Student: The target is protein-N(Pi)-phosphohistidine--sugar phosphotransferase from Gammaproteobacteria, or possibly one domain of it, and the binder is a 92-residue minibinder.

Target sequence: MIGIIVSGHIHFATGMQSAVEAIVGEQASLEFIDFVPTMTTEQLEEQMISSIEKMNDGSGVLILTDVPGGSPCNRGVAIMLNRDDVQVVAGCNLPMITNACFERDGVSLDELTDIVCEIGSQSMKDMKKELAQLENNNSDSFEDEL

Starting design: SMTEEEKRAFNRRRKKRLKKYVKEFYQAVKERLDAGKETPELQELLRQALVYAKMAVRQLEEGPDTMESVQEAVLLFLDGMVLMAIVRRASQ

Folding the sequences together gives this model.
């Protein structure tokens, strides 16, 4: 199973953790690493490597970070450049994490990275435009049982 | 790098797995709704979560085997899961 690391500035990672666990429950091979003011970037990288070694079963690890070019992203990229079994996506939002949890089994690391990037971009919605489009395309209710 | 048929086959596999998860979620929500222990407001959120789950299954079953179509179903499923999380939190 592909491991997932969520990392970001301050409590980005643990903030996302609270939402993710409420939605999908606790997940194996899913780690959250905050970059807080008392940490060096070397300590951050060491924590990432430690988490990778703990969870990687040969399927690889996907690192999801808050912003491109921030320390979590840069340290993740440094790890990625030194091995073939780690990838990094920056600009993480909540659907990227929850979707990865459901879809990571049975796909390659490259495939999961593509899924995560696509859901991340597609989950950004201008609700003014969405509501105007929904008024034009009204749909029936699904009251029947599945 | 992938051919169009390889992309479609990949998305068909995604649909199969996602449909299983959405149906399990639907059943969990329905069991909670049928237990009858939630306030009317929270019961309405559970009914909305069932609608989102049905919409997700319909999208997986009827939509094309494209990344965009599968992602639409994932977002519908997420909408349902968020409503259930709200109900769980509110019932504390």
């Amino acid at each position: 199973m592909i491991g997932i690391i969520v990392s970001g500035h301050i409590h980005f990672a643990t903030g996302m953790q609270s939402a993710v666990e409420a939605i999908v429950g606790e997940q194996a091979s899913l780690e959250f690493i905050d970059f807080v003011p008392t940490m060096t970037t070397e300590q951050l990288e060491e924590q990432m490597i430690s988490s990778i070694e703990k969870m990687n079963d040969g399927s690889g690890v996907l690192i999801l970070t808050d912003v491109p070019g921030g320390s979590p992203c840069n340290r993740g990229v440094a790890i990625m450049l030194n091995r073939d079994d780690v990838q990094v996506v920056a600009g993480c939002n909540l659907p990227m994490i929850t979707n990865a949890c459901f879809e990571r089994d049975g796909v390659s690391l490259d495939e999961l990275t593509d899924i995560v990037c696509e859901i991340g971009s597609q989950s950004m919605k201008d609700m003014k435009k969405e509501l105007a489009q929904l008024e034009n395309n009204n749909s029936d209710s699904f009251e029947d049982e599945l | 790098s992938m051919t169009e048929e390889e992309k479609r086959a990949f998305n068909r596999r995604r649909k199969k797995r996602l449909k299983k998860y959405v149906k399990e979620f639907y059943q969990a929500v329905k069991e909670r709704l049928d237990a009858g222990k939630e306030t009317p407001e929270l019961q309405e959120l559970l009914r909305q979560a069932l609608v989102y789950a049905k919409m997700a299954v319909r999208q997986l079953e009827e939509g094309p085997d494209t990344m965009e179509s599968v992602q639409e179903a994932v977002l519908l499923f997420l909408d349902g899961m968020v409503l259930m999380a709200i109900v769980r939190r509110a019932s504390q």

How does this design sit on the target?

Tutor: Every structure and binding outcome here is computed rather than measured. The binder's third helix lies along a largely nonpolar surface, placing V74, L75, F77, L78, M81, V82 and A85 against a patch that includes target I23, P95, F102 and I119. From the first helix, F10, R14, R17, L18 and Y21 meet target residues between F102 and I115. Binder Y26, K30, K54 and V57 also touch the target's C-terminal tail.

Student: Binder R14 forms a salt bridge with target E103 and rests against I115. What does R14K do?

Tutor: Predicted affinity is far lower, so the starting design remains the running best. The candidate cannot be placed reliably on the target, leaving its contacts unknown. Lysine keeps the charge, so arginine's longer reach or its broad, hydrogen-bonding guanidinium group may be what matters.

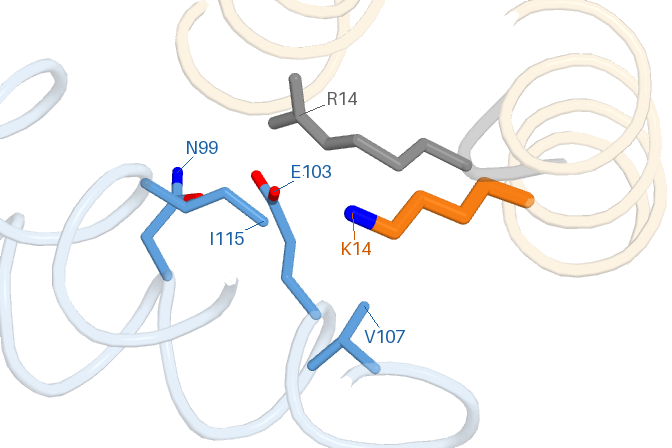
R14K is shown near target N99, E103, V107 and I115, with the old side chain gray, the new one orange and target residues blue. The close-ups each come from a single predicted structure, whose polar contacts are dashed; the text goes by what most predictions agree on, which may be fewer bonds.

Student: In the binder's third helix, Q71 hydrogen-bonds to the backbone of target I115 and touches E118 and I119. How does Q71N fare?

Tutor: It is predicted to strengthen binding greatly, and this candidate becomes the running best. N71 touches target I119 but gives up the other contacts. Asparagine carries the same amide on a shorter stem, which may let the helix settle more comfortably, though the contacts alone do not explain the gain.

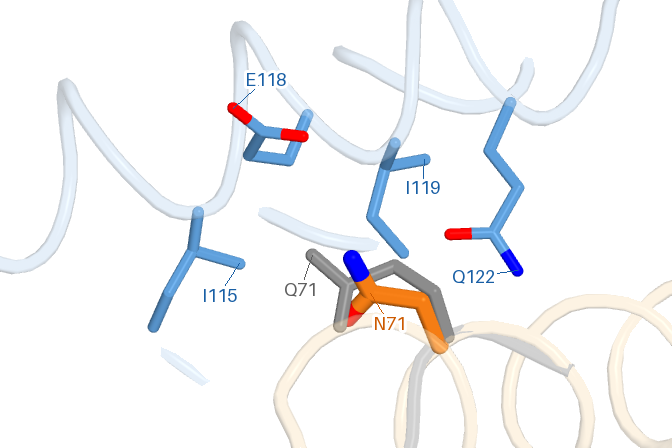
Binder Q71N is shown with target I115, E118, I119 and Q122.

Student: With N71 carried forward, first-helix R17 makes a salt bridge with target D105 and a hydrogen bond to its backbone. What about R17K?

Tutor: Predicted affinity is about the same, and R17 stays. Lysine keeps the backbone hydrogen bond without the salt bridge, suggesting that this particular charge pair adds little.

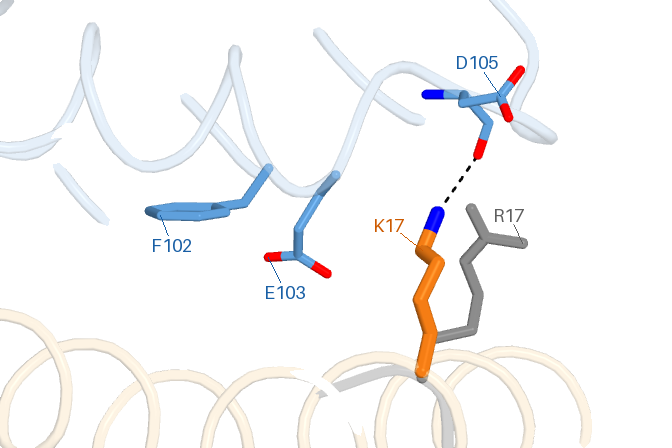
Binder R17K appears beside target F102, E103 and D105.

Student: F77 in the binder's third helix lies against target F102. What happens with F77Y?

Tutor: There is no appreciable change in predicted affinity, so F77 is retained. Tyrosine meets target F102 too. The shared aromatic ring probably supplies the contact, with little contribution from the hydroxyl.

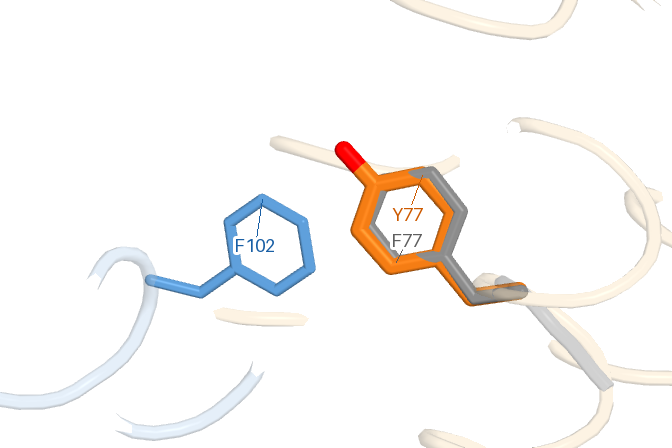
Binder F77Y is drawn with target F102.

Student: Binder L18, in the first helix, touches target E103. How does L18R compare?

Tutor: This mutation is predicted to weaken binding and is not kept. R18 forms a salt bridge with target E103, hydrogen-bonds to the backbone of F102 and lies against both residues. Elsewhere, binder M67 gains contact with target D114, while binder F77 loses target F102. Disturbing that aromatic packing may cost more than the new polar contacts return.

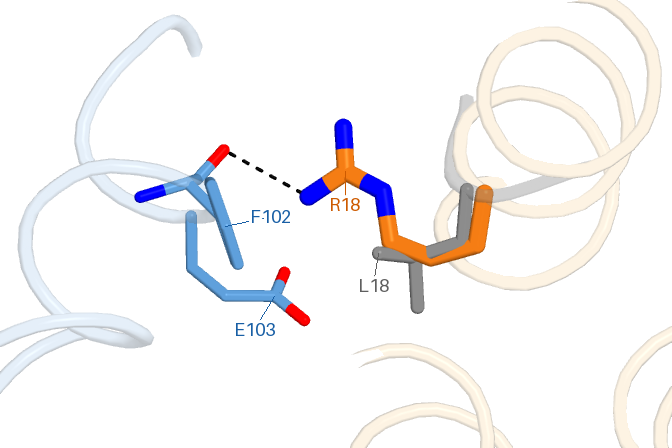
Binder L18R is shown beside target F102 and E103.

Student: In the third helix, binder E68 hydrogen-bonds through its backbone to target Q122. What does E68L do?

Tutor: Predicted affinity holds roughly level, and E68 remains. Leucine preserves the bond and adds packing against target Q122. A backbone bond needs no particular side chain, which may explain the tolerance.

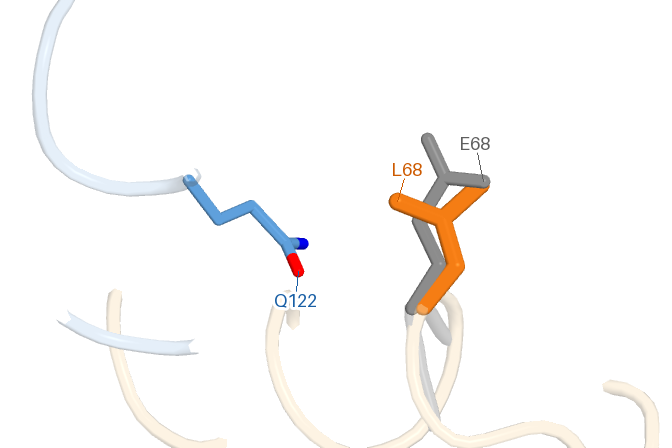
Binder E68L appears with target Q122.

Student: Back at binder L18 and its contact with target E103, what about L18Y?

Tutor: The candidate matches the running best closely in predicted affinity, so leucine stays. Y18 hydrogen-bonds to target N99 and E103 and touches F102 and E103. Meanwhile, binder L78 trades target I23 and P95 for N99 and F102, and binder V74 loses target N99. The gains and losses may cancel. As with arginine here, new polar contacts come with altered packing on the third helix.

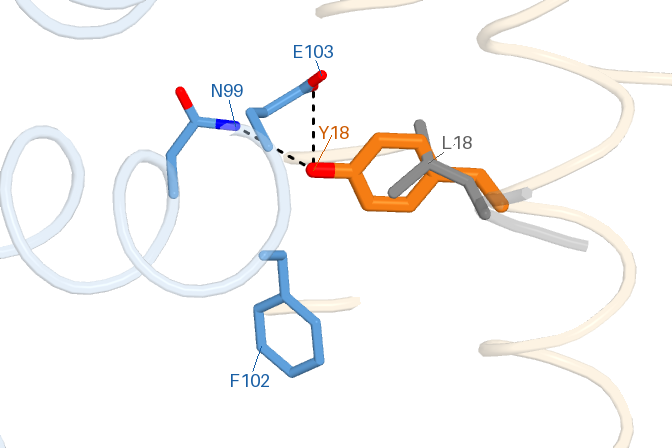
Binder L18Y is drawn among target N99, F102 and E103.

Student: Binder G80 is in the third helix but has no consistent target contact. How does G80A turn out?

Tutor: Predicted affinity is essentially unchanged, and glycine is kept. Alanine has no lasting contact either. It generally favors a helix more than glycine does, but any such benefit does not show here.

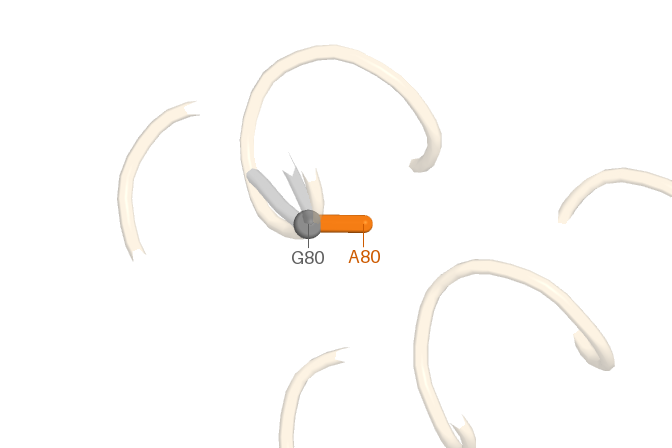
Binder G80A is shown with no target residue close enough to draw.

Student: A9, in the binder's first helix, also lacks a regular partner on the target. What about A9E?

Tutor: It is predicted to leave binding about as it is, so A9 stays. Glutamate finds no steady partner, and its charge probably faces solvent.

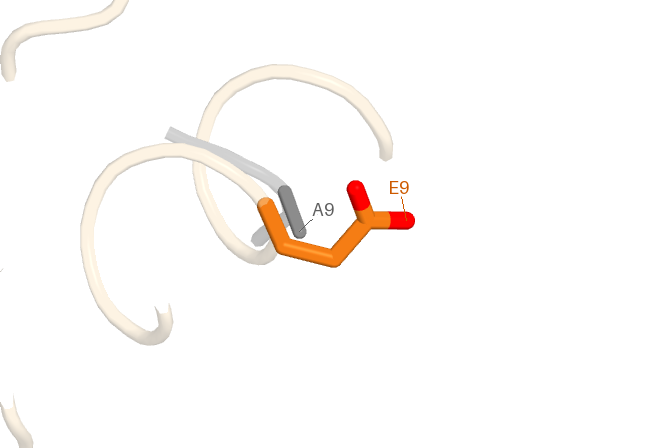
Binder A9E appears without any nearby target residue.

Student: Near the end of the third helix, binder S91 makes no sustained target contact. What does S91R change?

Tutor: Next to nothing in predicted affinity, and serine remains. Even the long arginine makes no sustained contact, so this position seems to lie outside the interface.

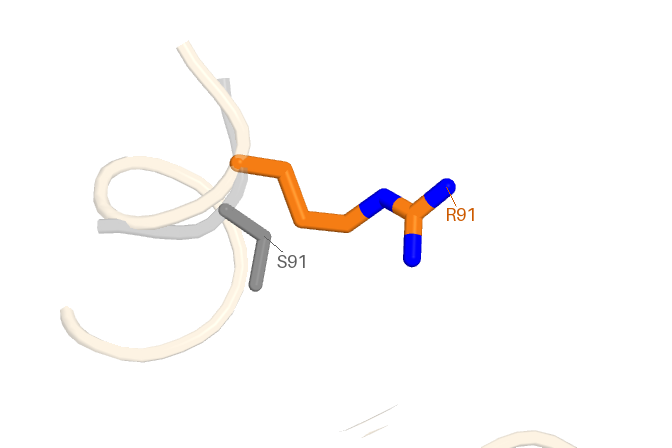
Binder S91R is shown with no target residue in drawing range.

Student: Binder E72, on the third helix, only grazes target Q122. How does E72T fare?

Tutor: Predicted affinity is similar, and the mutation is not carried forward. Threonine hydrogen-bonds to target Q122. Such a bond may simply replace bonds to water, giving little net return.

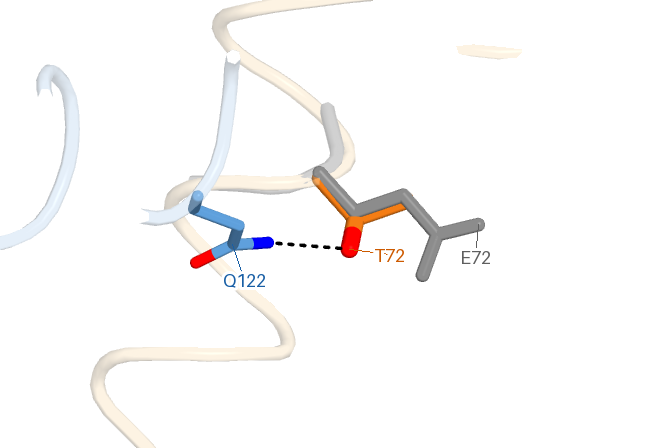
Binder E72T is drawn beside target Q122.

Student: Further along that helix, binder A85 sits against target A22 and I23. What happens with A85W?

Tutor: Predicted affinity is much lower, so alanine stays. W85 touches target A22 but no longer I23, and binder L78 loses target T98. Packing does appear between binder R17 and target D105, and between binder M67 and target D114. The likely problem is size: an indole ring where a methyl group fits could push the helix out of position.

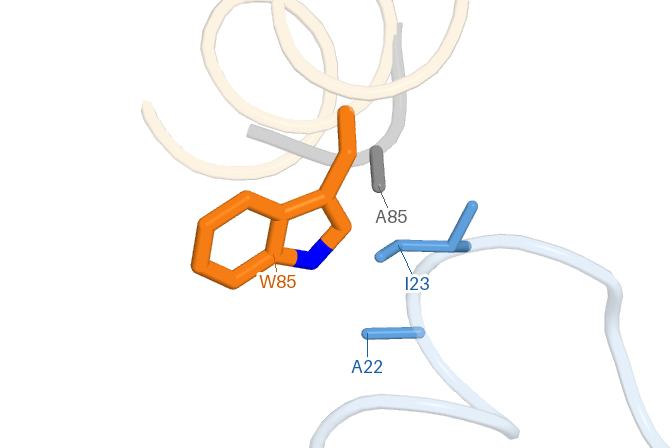
Binder A85W is shown with target A22 and I23.

Student: Binder V82, one turn away, also touches target I23. What about V82I?

Tutor: This makes no real difference to predicted affinity, and V82 is retained. Isoleucine keeps the contact with target I23, so either branched, nonpolar side chain appears adequate.

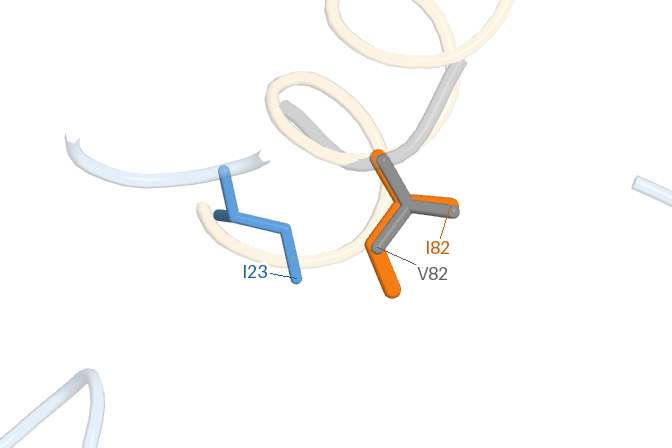
Binder V82I appears next to target I23.

Student: V74, in the binder's third helix, contacts target N99 and I119. How does V74F compare?

Tutor: Predicted affinity is higher, making Q71N+V74F the running best. F74 keeps target N99 and I119 and also reaches T98 and F102. The ring plausibly fills space that valine leaves open and gives target F102 another aromatic neighbor. The gain comes despite binder R17 losing its hydrogen bond to the backbone of target D105.

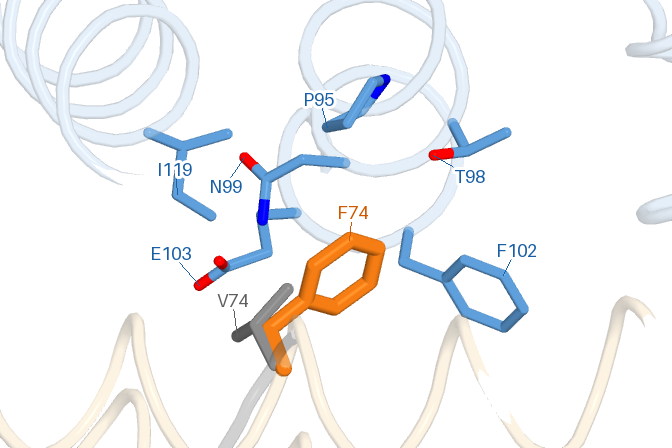
Binder V74F is drawn among target P95, T98, N99, F102, E103 and I119.

Student: Late in the third helix, binder R88 just brushes target I23. What does R88D do?

Tutor: Predicted affinity stays about level, and R88 remains. Aspartate has no persistent target contact. Tolerance of a charge reversal suggests that this position contributes little to the interface.

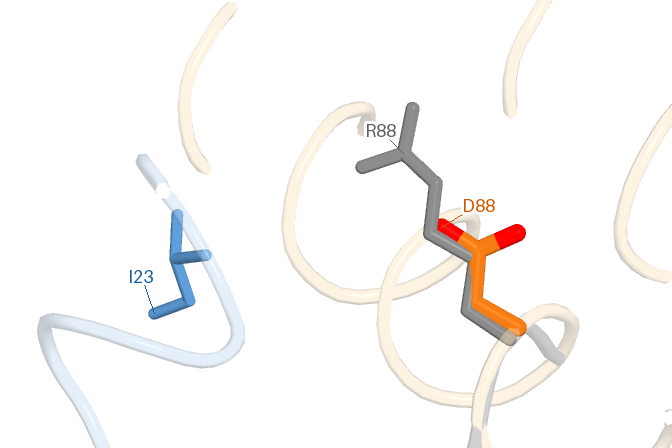
Binder R88D is shown with target I23.

Student: Binder Y52, in the second helix, has no stable contact with the target. And Y52L?

Tutor: It is predicted neither to strengthen nor to weaken binding appreciably, so tyrosine stays. Leucine also lacks a stable contact. Binder R17 regains its hydrogen bond to the backbone of target D105, another hint that this bond is not decisive.

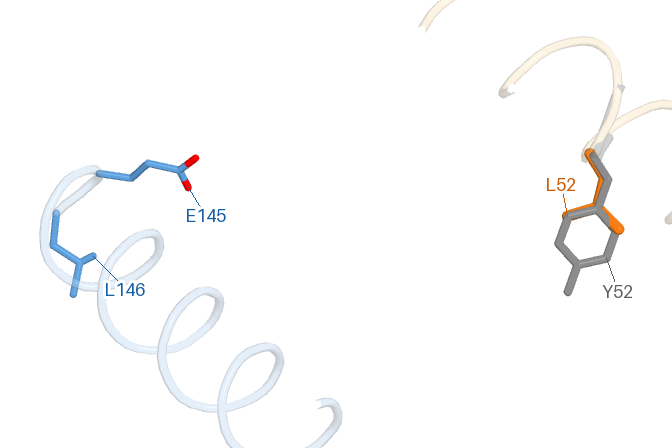
Binder Y52L appears with target E145 and L146.

Student: In the running best, binder N71 touches target I119 and now also hydrogen-bonds to Q122. What happens with N71Y?

Tutor: The mutation is predicted to weaken binding sharply, and N71 is kept. Tyrosine lies against target I119 and Q122 without the hydrogen bond. Binder E68 loses its backbone bond to target Q122, and binder L75 loses target P95 and Q122. Both glutamine and tyrosine fare much worse than asparagine, which suggests limited room here, with the ring displacing its neighbors.

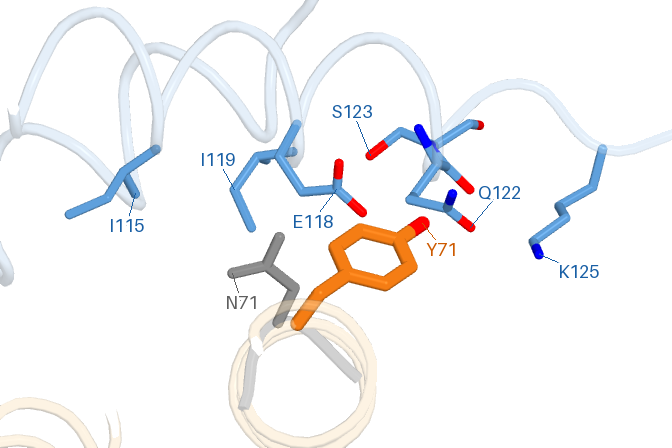
Binder N71Y is drawn with target I115, E118, I119, Q122, S123 and K125.

Student: Binder E72 now makes glancing contact with target Q122 and K125. How does E72K turn out?

Tutor: Predicted affinity is much the same, leaving E72 in place. Lysine only skims target Q122. Since neither threonine nor lysine shifts the outcome, charge seems unimportant at this edge.

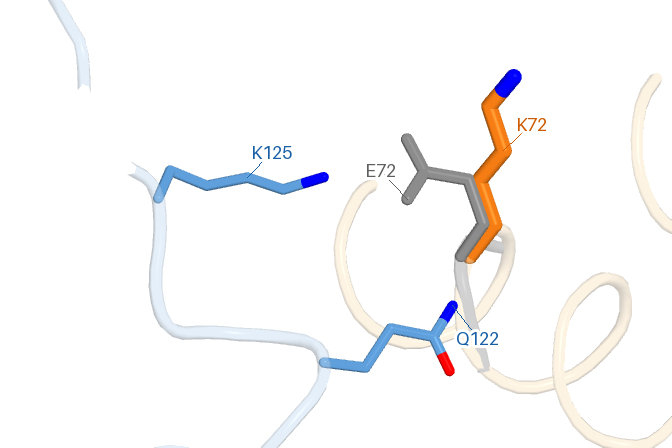
Binder E72K is shown near target Q122 and K125.

Student: Binder F74 rests against target T98, N99, F102 and I119. What about F74I?

Tutor: Predicted affinity is far lower, so phenylalanine stays. Isoleucine reaches only target N99 and I119, as valine does. Binder F10 also loses target V107, while binder R13 gains a salt bridge with target E111 and binder R17 recovers its bond to the backbone of target D105. Those polar contacts apparently cannot replace the lost packing. Both branched residues at position 74 point to the value of the ring's reach.

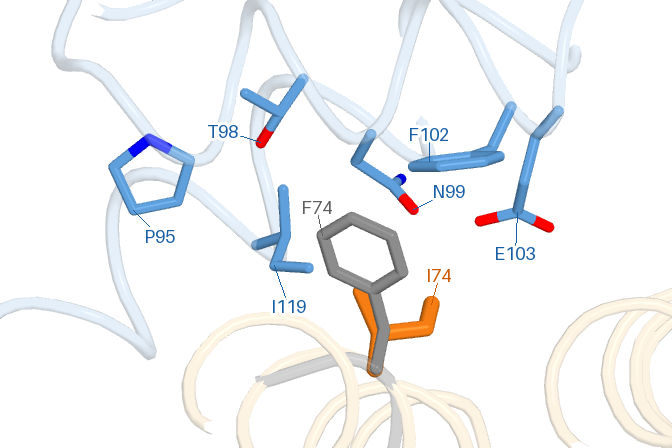
Binder F74I appears among target P95, T98, N99, F102, E103 and I119.

Student: Which candidate is best overall?

Tutor: Q71N+V74F, whose predicted affinity is far higher than the starting design's. Its interface is modelled with confidence and is formed by the first and third helices, without the starting contacts to the target's tail.

Final sequence: SMTEEEKRAFNRRRKKRLKKYVKEFYQAVKERLDAGKETPELQELLRQALVYAKMAVRQLEEGPDTMESVNEAFLLFLDGMVLMAIVRRASQ

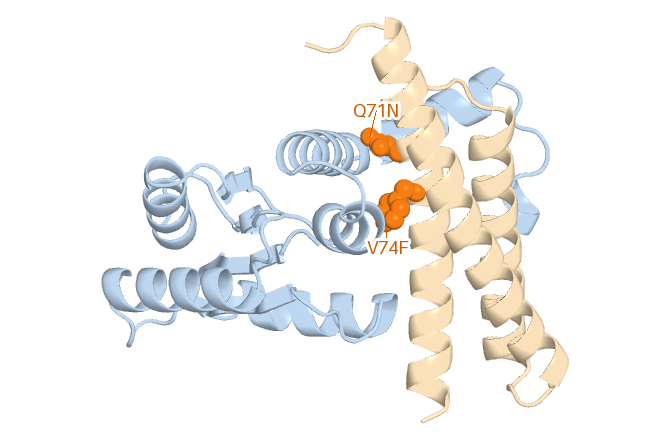
The whole final complex is shown with the target pale blue, the binder pale orange and the Q71N and V74F side chains as orange spheres.

Student: So what does this target want from a binder?

Tutor: The predictions favor a closely fitted, mostly nonpolar third helix. At binder position 74 they prefer phenylalanine, which spans target T98, N99, F102 and I119. At 71 they prefer compact asparagine beside target I119 and Q122, and at 85 small alanine over tryptophan against target A22 and I23. Binder L75, L78 and M81 complete this face, though no mutation tests them, while F77 and V82 accept close relatives.

On the first helix, the predictions favor arginine at binder position 14, paired with target E103. Position 17 tolerates lysine and position 18 takes leucine or tyrosine, while binder F10 and Y21 supply packing whose value is untested.

They argue against lysine at 14, arginine at 18, larger side chains at 71, great bulk at 85 and shorter, branched ones at 74. Peripheral charge changes do little, and an added hydrogen bond or salt bridge is no assurance of higher predicted affinity, especially when nearby packing is lost.